# Minibinder design against a Bacteroidota 5'(3')-deoxyribonucleotidase

The starting design was a 70-residue, three-helix minibinder with no confidently predicted position on its target, a 5'(3')-deoxyribonucleotidase from Bacteroidota. All structures and binding effects described here came from computation, not from measurement.

Target sequence: MAKIAIDMDNVMADLTQHLLDVYAREYGEVIDPVRLNNIPEGSAFPEGVAMKILSAPGFFRGIPVMAGSQEVVKALAAQHEVFVVSAAMEFPLSLAEKHAWLEEHFPFISWKNIVFCGSKTIVEADYMIDDHDKNLSTFKGTPLLFTAPHNLPLQDYTRVNSWEEVAAYFELNAVESGASLQTVA

Starting design: GPTLPELMAAFEYYVAELAVARKEDLDRYMAQTLRMYKKTLAYIRENGADGLDELNRIYREALAIYKRKQ

Co-folded model of the target and the binder:
Amino acid sequence: MAKIAIDMDNVMADLTQHLLDVYAREYGEVIDPVRLNNIPEGSAFPEGVAMKILSAPGFFRGIPVMAGSQEVVKALAAQHEVFVVSAAMEFPLSLAEKHAWLEEHFPFISWKNIVFCGSKTIVEADYMIDDHDKNLSTFKGTPLLFTAPHNLPLQDYTRVNSWEEVAAYFELNAVESGASLQTVA
Amino acid sequence: GPTLPELMAAFEYYVAELAVARKEDLDRYMAQTLRMYKKTLAYIRENGADGLDELNRIYREALAIYKRKQ
Repeated sequence: MAKIAIDMDNVMADLTQHLLDVYAREYGEVIDPVRLNNIPEGSAFPEGVAMKILSAPGFFRGIPVMAGSQEVVKALAAQHEVFVVSAAMEFPLSLAEKHAWLEEHFPFISWKNIVFCGSKTIVEADYMIDDHDKNLSTFKGTPLLFTAPHNLPLQDYTRVNSWEEVAAYFELNAVESGASLQTVA
Repeated sequence: GPTLPELMAAFEYYVAELAVARKEDLDRYMAQTLRMYKKTLAYIRENGADGLDELNRIYREALAIYKRKQ
């Protein structure tokens, strides 16, 4: 039984894919996802455009789930204390959208286990799954870097490339019953 | 251990983050830039590798970015 802090954007929620899709729809241009590799988050978009899209009502409410996240987070929550930890105060008007999003996609997570904050430095847990060096570099427990295009150059963290790899890290695939992660896929 | 391209990529990551960082994060990204500069410099010297001029050029740019943004 461990405490596990899990980030929302680009970990539970596929923010990058949603940003690309909204950009293509509203600006008429498809950005090849490989152009996002190895550069700061958002920098492949014209100046100010990513921030404009992120700030639009409905953006956070409409983000698709990250592949495999629902099943694996449910399995983690069955064996561990799972907390959602999001630096949501960067977009204060998104708070209600992020909460509603969690209610829809992760209804098994109690409201008591949701942390919306600005800085994650006061977060105390055994593990943190996050896509940003900013959050992991100061974490006192075990950091797990969830792969995103902007963090591909980072070498200093245990890396998980998918929710399947998170499941393997926590040995969730050893469950023998048909209600296991493998049977829910 | 990391290869020279991997070391350069991690070094350049911190320089790129420094360039877009908010003021409150500047010191952290500059410290990480310096750490990776020293690590990559040591690798180049230990292994007789190419890349010293490029490493130093990028590091000078990082110092200039840091000074301008303070």

In each round, a script mutated the working design, meaning the best binder so far, and the variant was compared with it.

## Round 1: glutamate in place of Ala10, methionine in place of Ala16, phenylalanine in place of Arg28

The binder's Ala10 and Ala16 lay in helix 1 and Arg28 in helix 2, all without assignable contacts. Checked in silico, the trio looked like a large upgrade and became the working design.

Glu10 rested against the target's Leu154, though near the like-charged Asp156. Met16 covered the target's Ile39 and Pro40, and Phe28 lay across its Asp133, Lys134 and Ser137. Added nonpolar surface probably anchored both helices, but no single mutation could be credited.

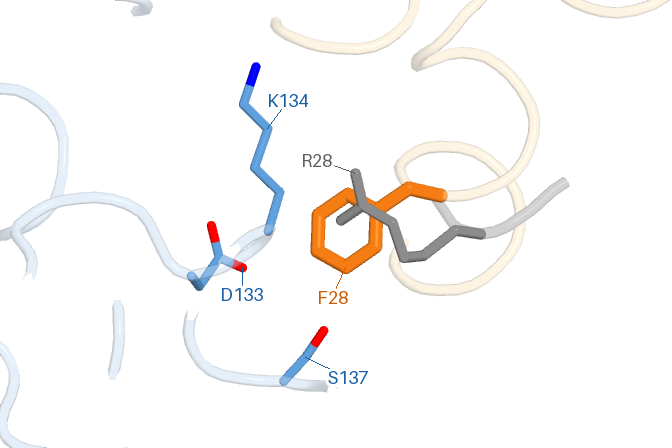
Phenylalanine in place of Arg28 beside Asp133, Lys134 and Ser137, with the old side chain gray, the new one orange and target residues blue. Dashes in these pictures mark polar contacts in a single prediction; the text follows the consensus of the predictions, so the two can differ.

## Round 2: serine in place of Ala31

Ala31, in helix 2, had no stable contact with the target. With serine applied, predicted binding persisted about unchanged, and the working design stayed. Serine made no contact either, so its hydroxyl apparently had nothing to offer the interface.

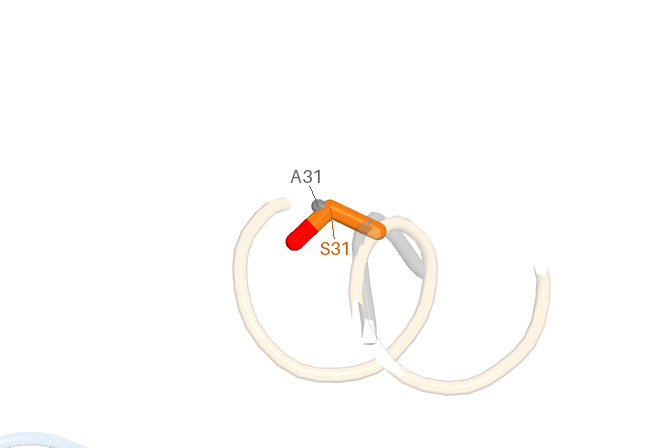
Serine in place of Ala31, with no target residue near enough to draw.

## Round 3: aspartate in place of Glu10, tryptophan in place of Met16, glutamate in place of Lys39

Glu10 touched the target's Leu154, Met16 touched its Ile39 and Pro40, and Lys39 in helix 2 formed a salt bridge with its Asp156. The modelled interaction suffered greatly, and the variant was dropped.

No reliable pose remained. Charge reversal next to Asp156 was a plausible cause, as were the shorter aspartate and the bulkier tryptophan.

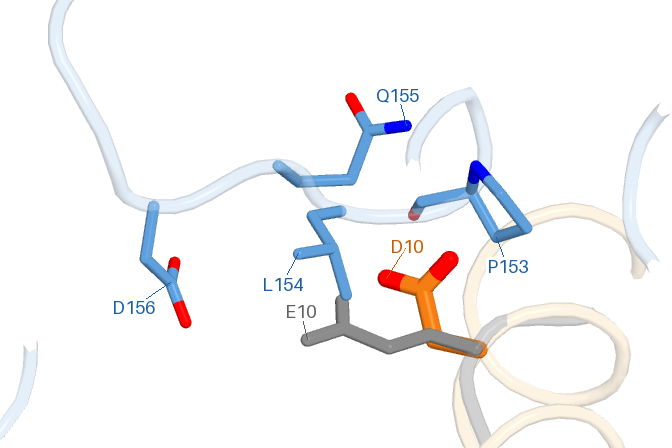
Aspartate in place of Glu10, overlaid on the earlier pose, near the target's Pro153, Leu154, Gln155 and Asp156.

## Round 4: tyrosine in place of Ala9

Consider Ala9, which grazed the target's Pro153 from helix 1. Tyrosine here hurt predicted binding severely and was not kept. The binder lost its defined placement, perhaps because a large, rigid ring did not fit at this edge.

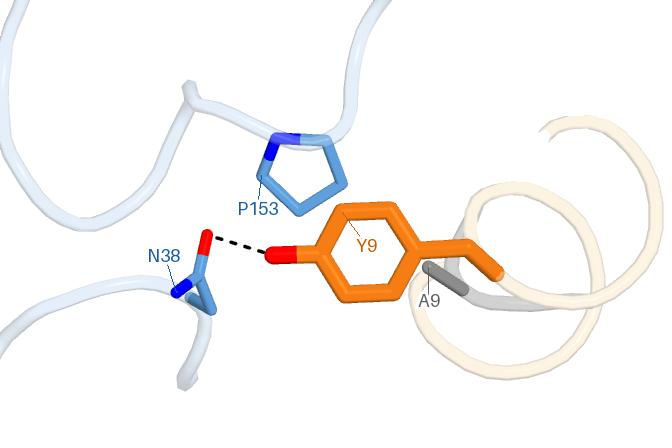
Tyrosine in place of Ala9, near the target's Asn38 and Pro153.

## Round 5: tyrosine in place of Asp25

Asp25, in helix 2, formed a salt bridge with the target's Lys134. Our model estimated that tyrosine greatly diminished binding, so aspartate stayed. The pose became uncertain, suggesting that a neutral ring could not replace the charge pair.

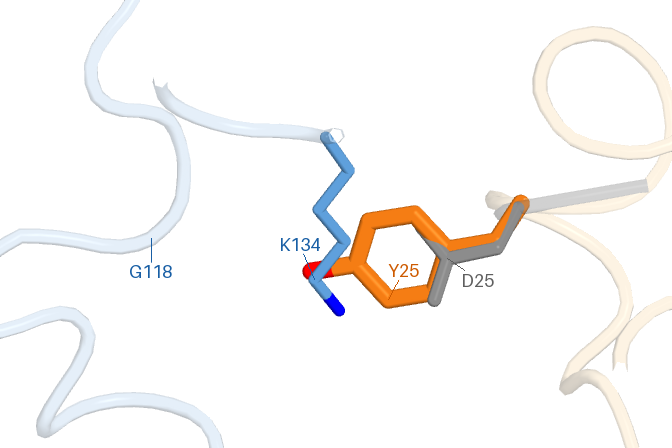
Tyrosine in place of Asp25, overlaid on the earlier pose, near the target's Gly118 and Lys134.

## Round 6: tyrosine in place of Glu10

Glu10 lay against the target's Leu154, close to its acidic Asp156. With tyrosine, the binder likely ranked alongside the working design, which was retained.

Tyr10 touched the target's Leu154, Gln155 and Asp156 and hydrogen-bonded to the last. The binder's Glu6 also gained a backbone hydrogen bond with the target's Gln155. The contacts did not explain why these additions brought no advantage.

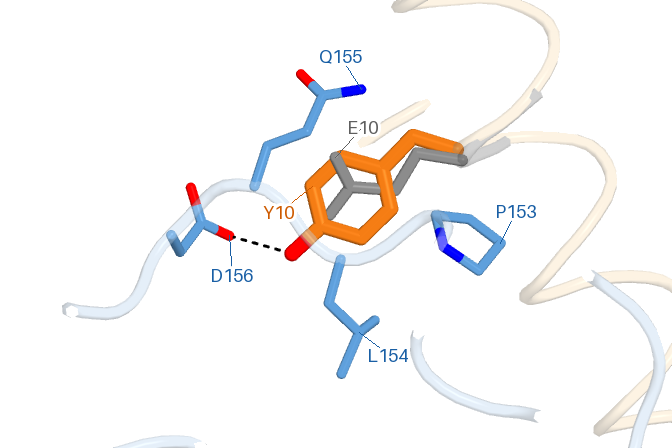
Tyrosine in place of Glu10, near the target's Pro153, Leu154, Gln155 and Asp156.

## Round 7: phenylalanine in place of Tyr13 and Met16, tyrosine in place of Asp25

Tyr13, in helix 1, leaned on the target's Pro153 and Leu154, Met16 covered its Ile39 and Pro40, and Asp25 paired with its Lys134. In silico, the set looked like a major downgrade and was discarded.

The model could not place the binder confidently. Tyr25 alone had already done that, so little was learned about either phenylalanine.

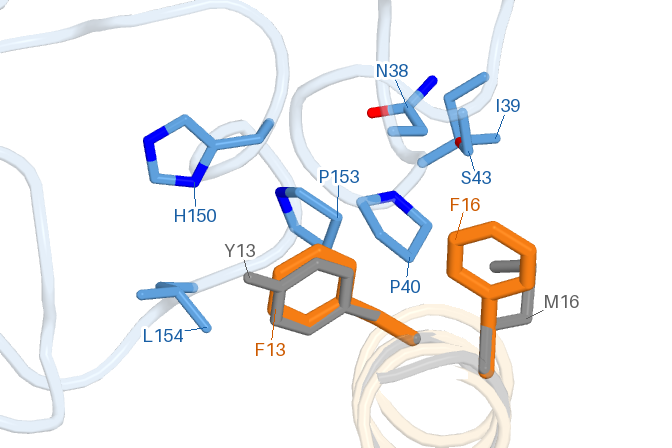
Phenylalanine in place of Tyr13 and Met16, overlaid on the earlier pose, with the target's Ile39, Pro40, Pro153 and Leu154 among the residues drawn.

## Round 8: arginine in place of Pro2, serine in place of Ala31, glutamate in place of Lys67

Pro2 in the N-terminal loop, Ala31 in helix 2 and Lys67 in helix 3 all lacked steady target contacts. When these mutations were applied, predicted binding strengthened, and all three entered the working design.

Arg2 reached the target's Gln155 and formed a salt bridge with its Asp156. The binder's Arg22 gained a hydrogen bond to the backbone of the target's Glu90. Ser31 and Glu67 remained out of contact. A positive charge near Asp156 was a reasonable explanation, though Arg2 was never tested alone.

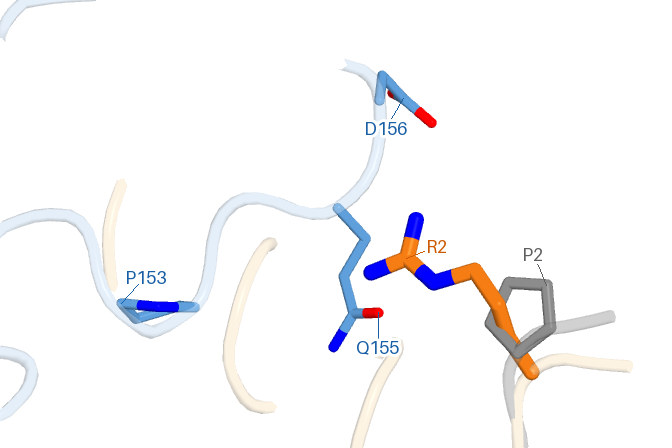
Arginine in place of Pro2, near the target's Pro153, Gln155 and Asp156.

## Round 9: serine in place of Glu10 and Gln32, glycine in place of Arg22

Glu10 touched the target's Leu154, the loop residue Arg22 held its Glu90, and Gln32 in helix 2 brushed its Asp133. The computed interaction suffered, and the mutations were set aside.

Ser10 hydrogen-bonded to the backbone of the target's Pro153, while Gly22 and Ser32 made no lasting contact. One new bond probably could not repay the losses from three smaller residues.

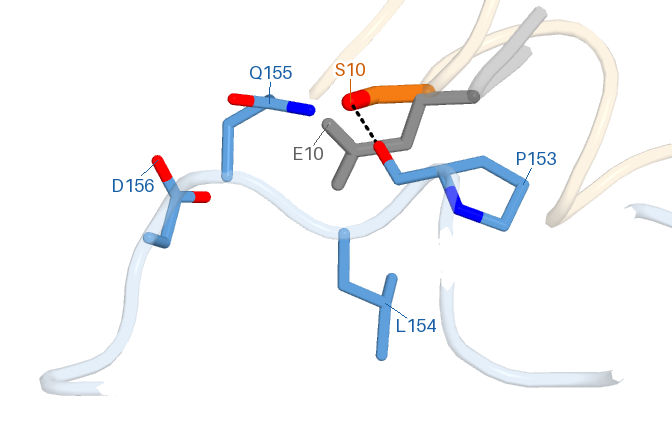
Serine in place of Glu10, near the target's Pro153, Leu154, Gln155 and Asp156.

## Round 10: arginine in place of Leu34

Next came Leu34, a helix 2 residue that did not engage the target. Arginine left predicted binding essentially unchanged and was not adopted. It found no partner either, which probably explained the indifference.

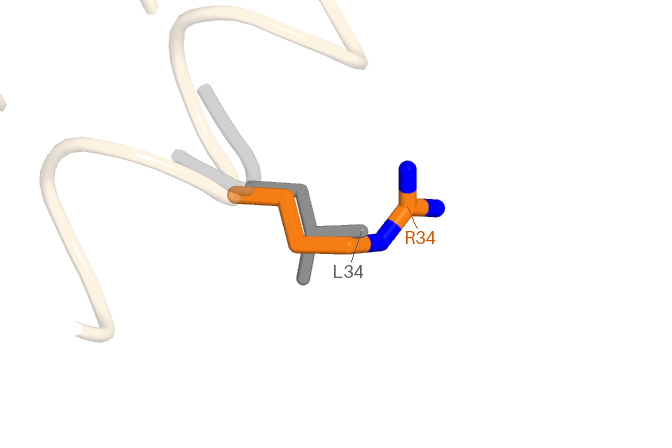
Arginine in place of Leu34, with no target residue within drawing range.

## Round 11: isoleucine in place of Gln32

Gln32 made only glancing contact with the target's Asp133. The model estimated that isoleucine sharply diminished binding, and glutamine stayed.

No dependable pose was found. A branched, nonpolar side chain may have suited the neighboring carboxylate poorly, but so light a contact did not account for the size of the loss.

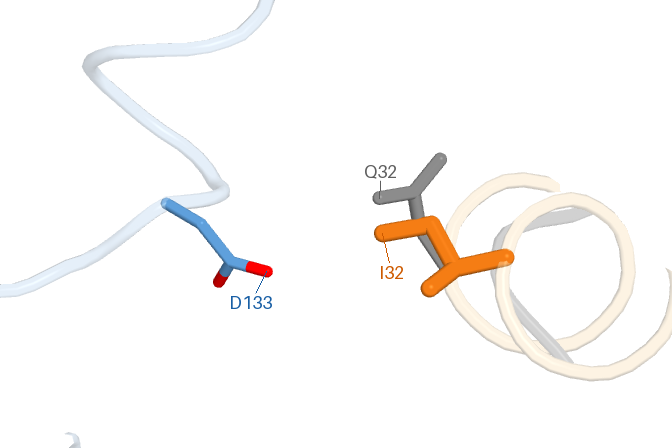
Isoleucine in place of Gln32, near the target's Asp133.

## Round 12: glycine in place of Arg22, lysine in place of Gln32, arginine in place of Leu34

Arg22 bonded to the target's Glu90, Gln32 skimmed its Asp133, and Leu34 made no contact. With these mutations, the binder likely ranked far below the working design and went no further.

Gly22 let go of the target, Arg34 stayed clear of it, and Lys32 only grazed its Asp133, Ser137 and Tyr157. The binder's Lys39 also lost its bridge to the target's Asp156. Since Arg34 alone had been neutral, suspicion fell on the other two.

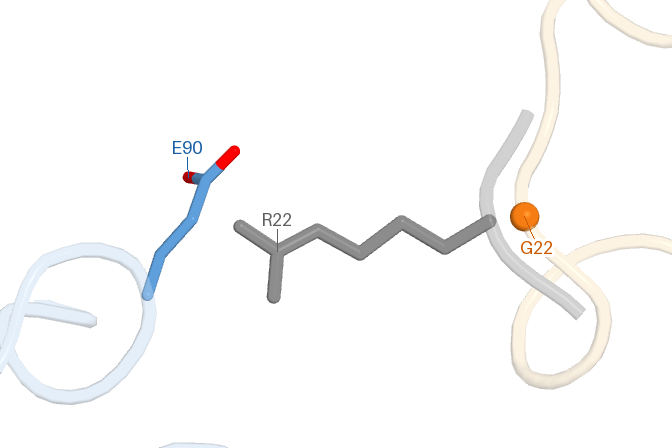
Glycine in place of Arg22, near the target's Glu90.

## Round 13: lysine in place of Ala9, tryptophan in place of Val20, glutamine in place of Phe28

Ala9 brushed the target's Pro153, Val20 in helix 1 sat on its Pro40, and Phe28 spanned its Asp133, Lys134 and Ser137. Checked computationally, this looked like a steep downgrade and was rejected.

Lys9 pressed against the target's Pro153, and Trp20 spread over its Pro40, Gly42 and Ser43, while the binder's Glu17 lost touch with that Pro40. Gln28 hydrogen-bonded to the target's Ser137 and Lys134 backbone but left Asp133. Polar bonds may have been a poor trade for the ring's broad packing, or tryptophan may have displaced helix 1.

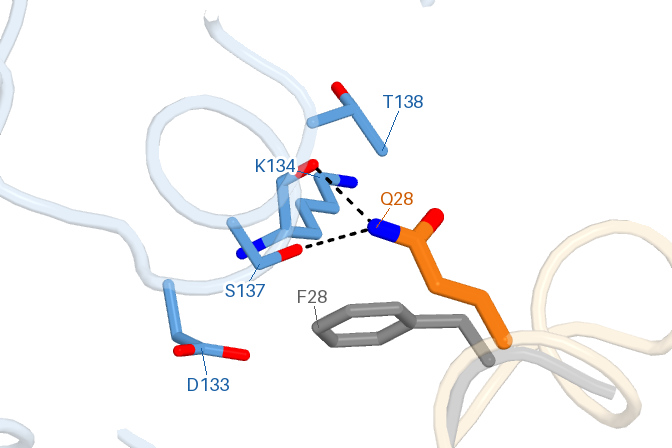
Glutamine in place of Phe28, near the target's Asp133, Lys134, Ser137 and Thr138.

## Round 14: lysine in place of Met16, glycine in place of Arg22, valine in place of Thr33

Met16 covered the target's Ile39 and Pro40, Arg22 held its Glu90, and Thr33 in helix 2 had no stable contact. With the three applied, predicted binding weakened greatly, and the working design stood.

Lys16 kept the target's Pro40 but lost Ile39, while Gly22 and Val33 made no steady contact. A charge on that hydrophobic patch probably compounded the loss of Arg22.

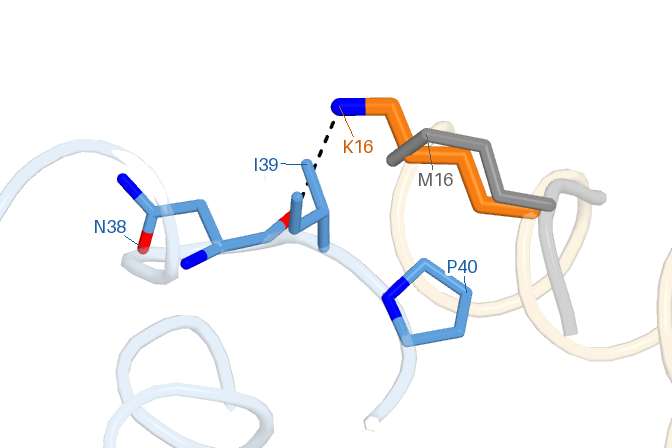
Lysine in place of Met16, near the target's Asn38, Ile39 and Pro40.

## Round 15: phenylalanine in place of Glu6, glutamine in place of Glu17, tyrosine in place of Arg35

In helix 1, Glu6 had no steady contact and Glu17 touched the target's Pro40. Arg35, in helix 2, formed a salt bridge with the target's Asp156. The modelled interaction suffered heavily, and nothing was carried forward.

The binder no longer settled into a clear pose. The missing Arg35 bridge was a likely contributor, although it was not isolated.

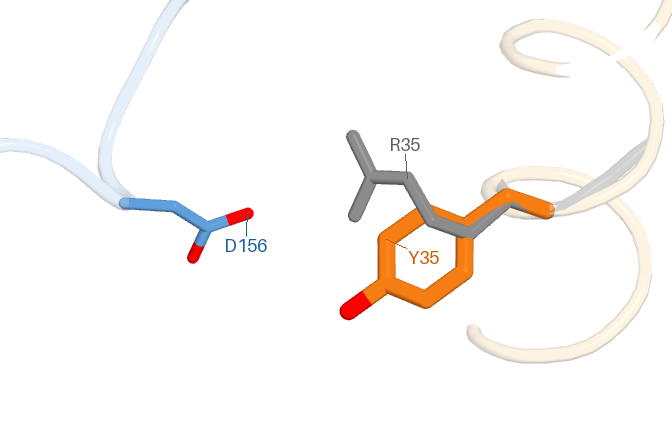
Tyrosine in place of Arg35, overlaid on the earlier pose, near the target's Asp156.

## Round 16: glutamate in place of Asn56

Take Asn56, which sat in helix 3 without engaging the target. Glutamate helped predicted binding and joined the working design.

Glu56 made no contact either, and the binder's Lys39 lost its bridge to the target's Asp156, so the contacts did not explain the gain. Glutamate favors helices more than asparagine does and may have steadied the fold.

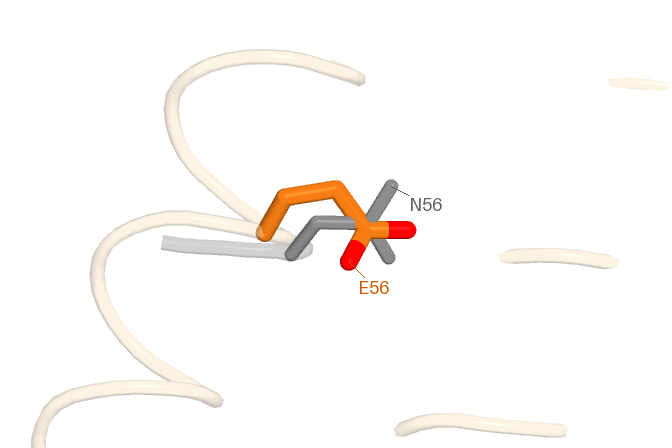
Glutamate in place of Asn56, with no target residue close enough to show.

## The final design

The round 16 variant was the best overall, with a confidently modelled interface and far better predicted binding than the start. It carried Arg2, Glu10, Met16, Phe28, Ser31, Glu56 and Glu67.

Final sequence: GRTLPELMAEFEYYVMELAVARKEDLDFYMSQTLRMYKKTLAYIRENGADGLDELERIYREALAIYERKQ

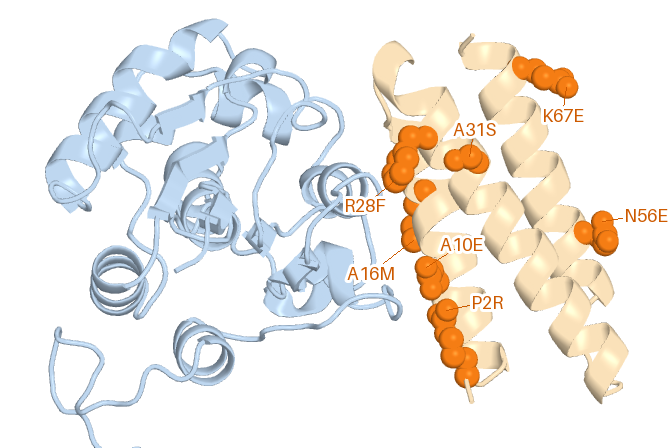
The final complex, with the target pale blue, the binder pale orange and side chains that differ from the start as orange spheres.

## What this target wants from a binder

The predictions favored packing on two target loops from helix 1. The binder's Met16, Glu17 and Val20 covered the target's Pro40, with the flexible, nonpolar methionine also reaching Ile39. Aromatic Tyr13 and Tyr14 met the target's Leu154, as did position 10, where glutamate and tyrosine served about equally. Tyr14 also hydrogen-bonded to the target's Asp133.

Beyond helix 1, they favored an aromatic ring at 28 over the target's Asp133, Lys134 and Ser137, flanked by complementary charges. The binder's Asp25 paired with the target's Lys134, Arg22 with its Glu90, and Arg35 with its Asp156. Arg2 ended up against the target's Gln155, while the bridges from Arg2 and Lys39 to its Asp156 were absent from the final model.

The clearest mutations to avoid were tyrosine at 9 or 25 and isoleucine at 32, each damaging by itself in the predictions. Variants that replaced Met16, Arg22, Phe28 or Arg35, or made position 39 acidic, also fared poorly, though always alongside other mutations. Away from the interface, the predictions tolerated the changes at 31 and 34 and favored glutamate at 56.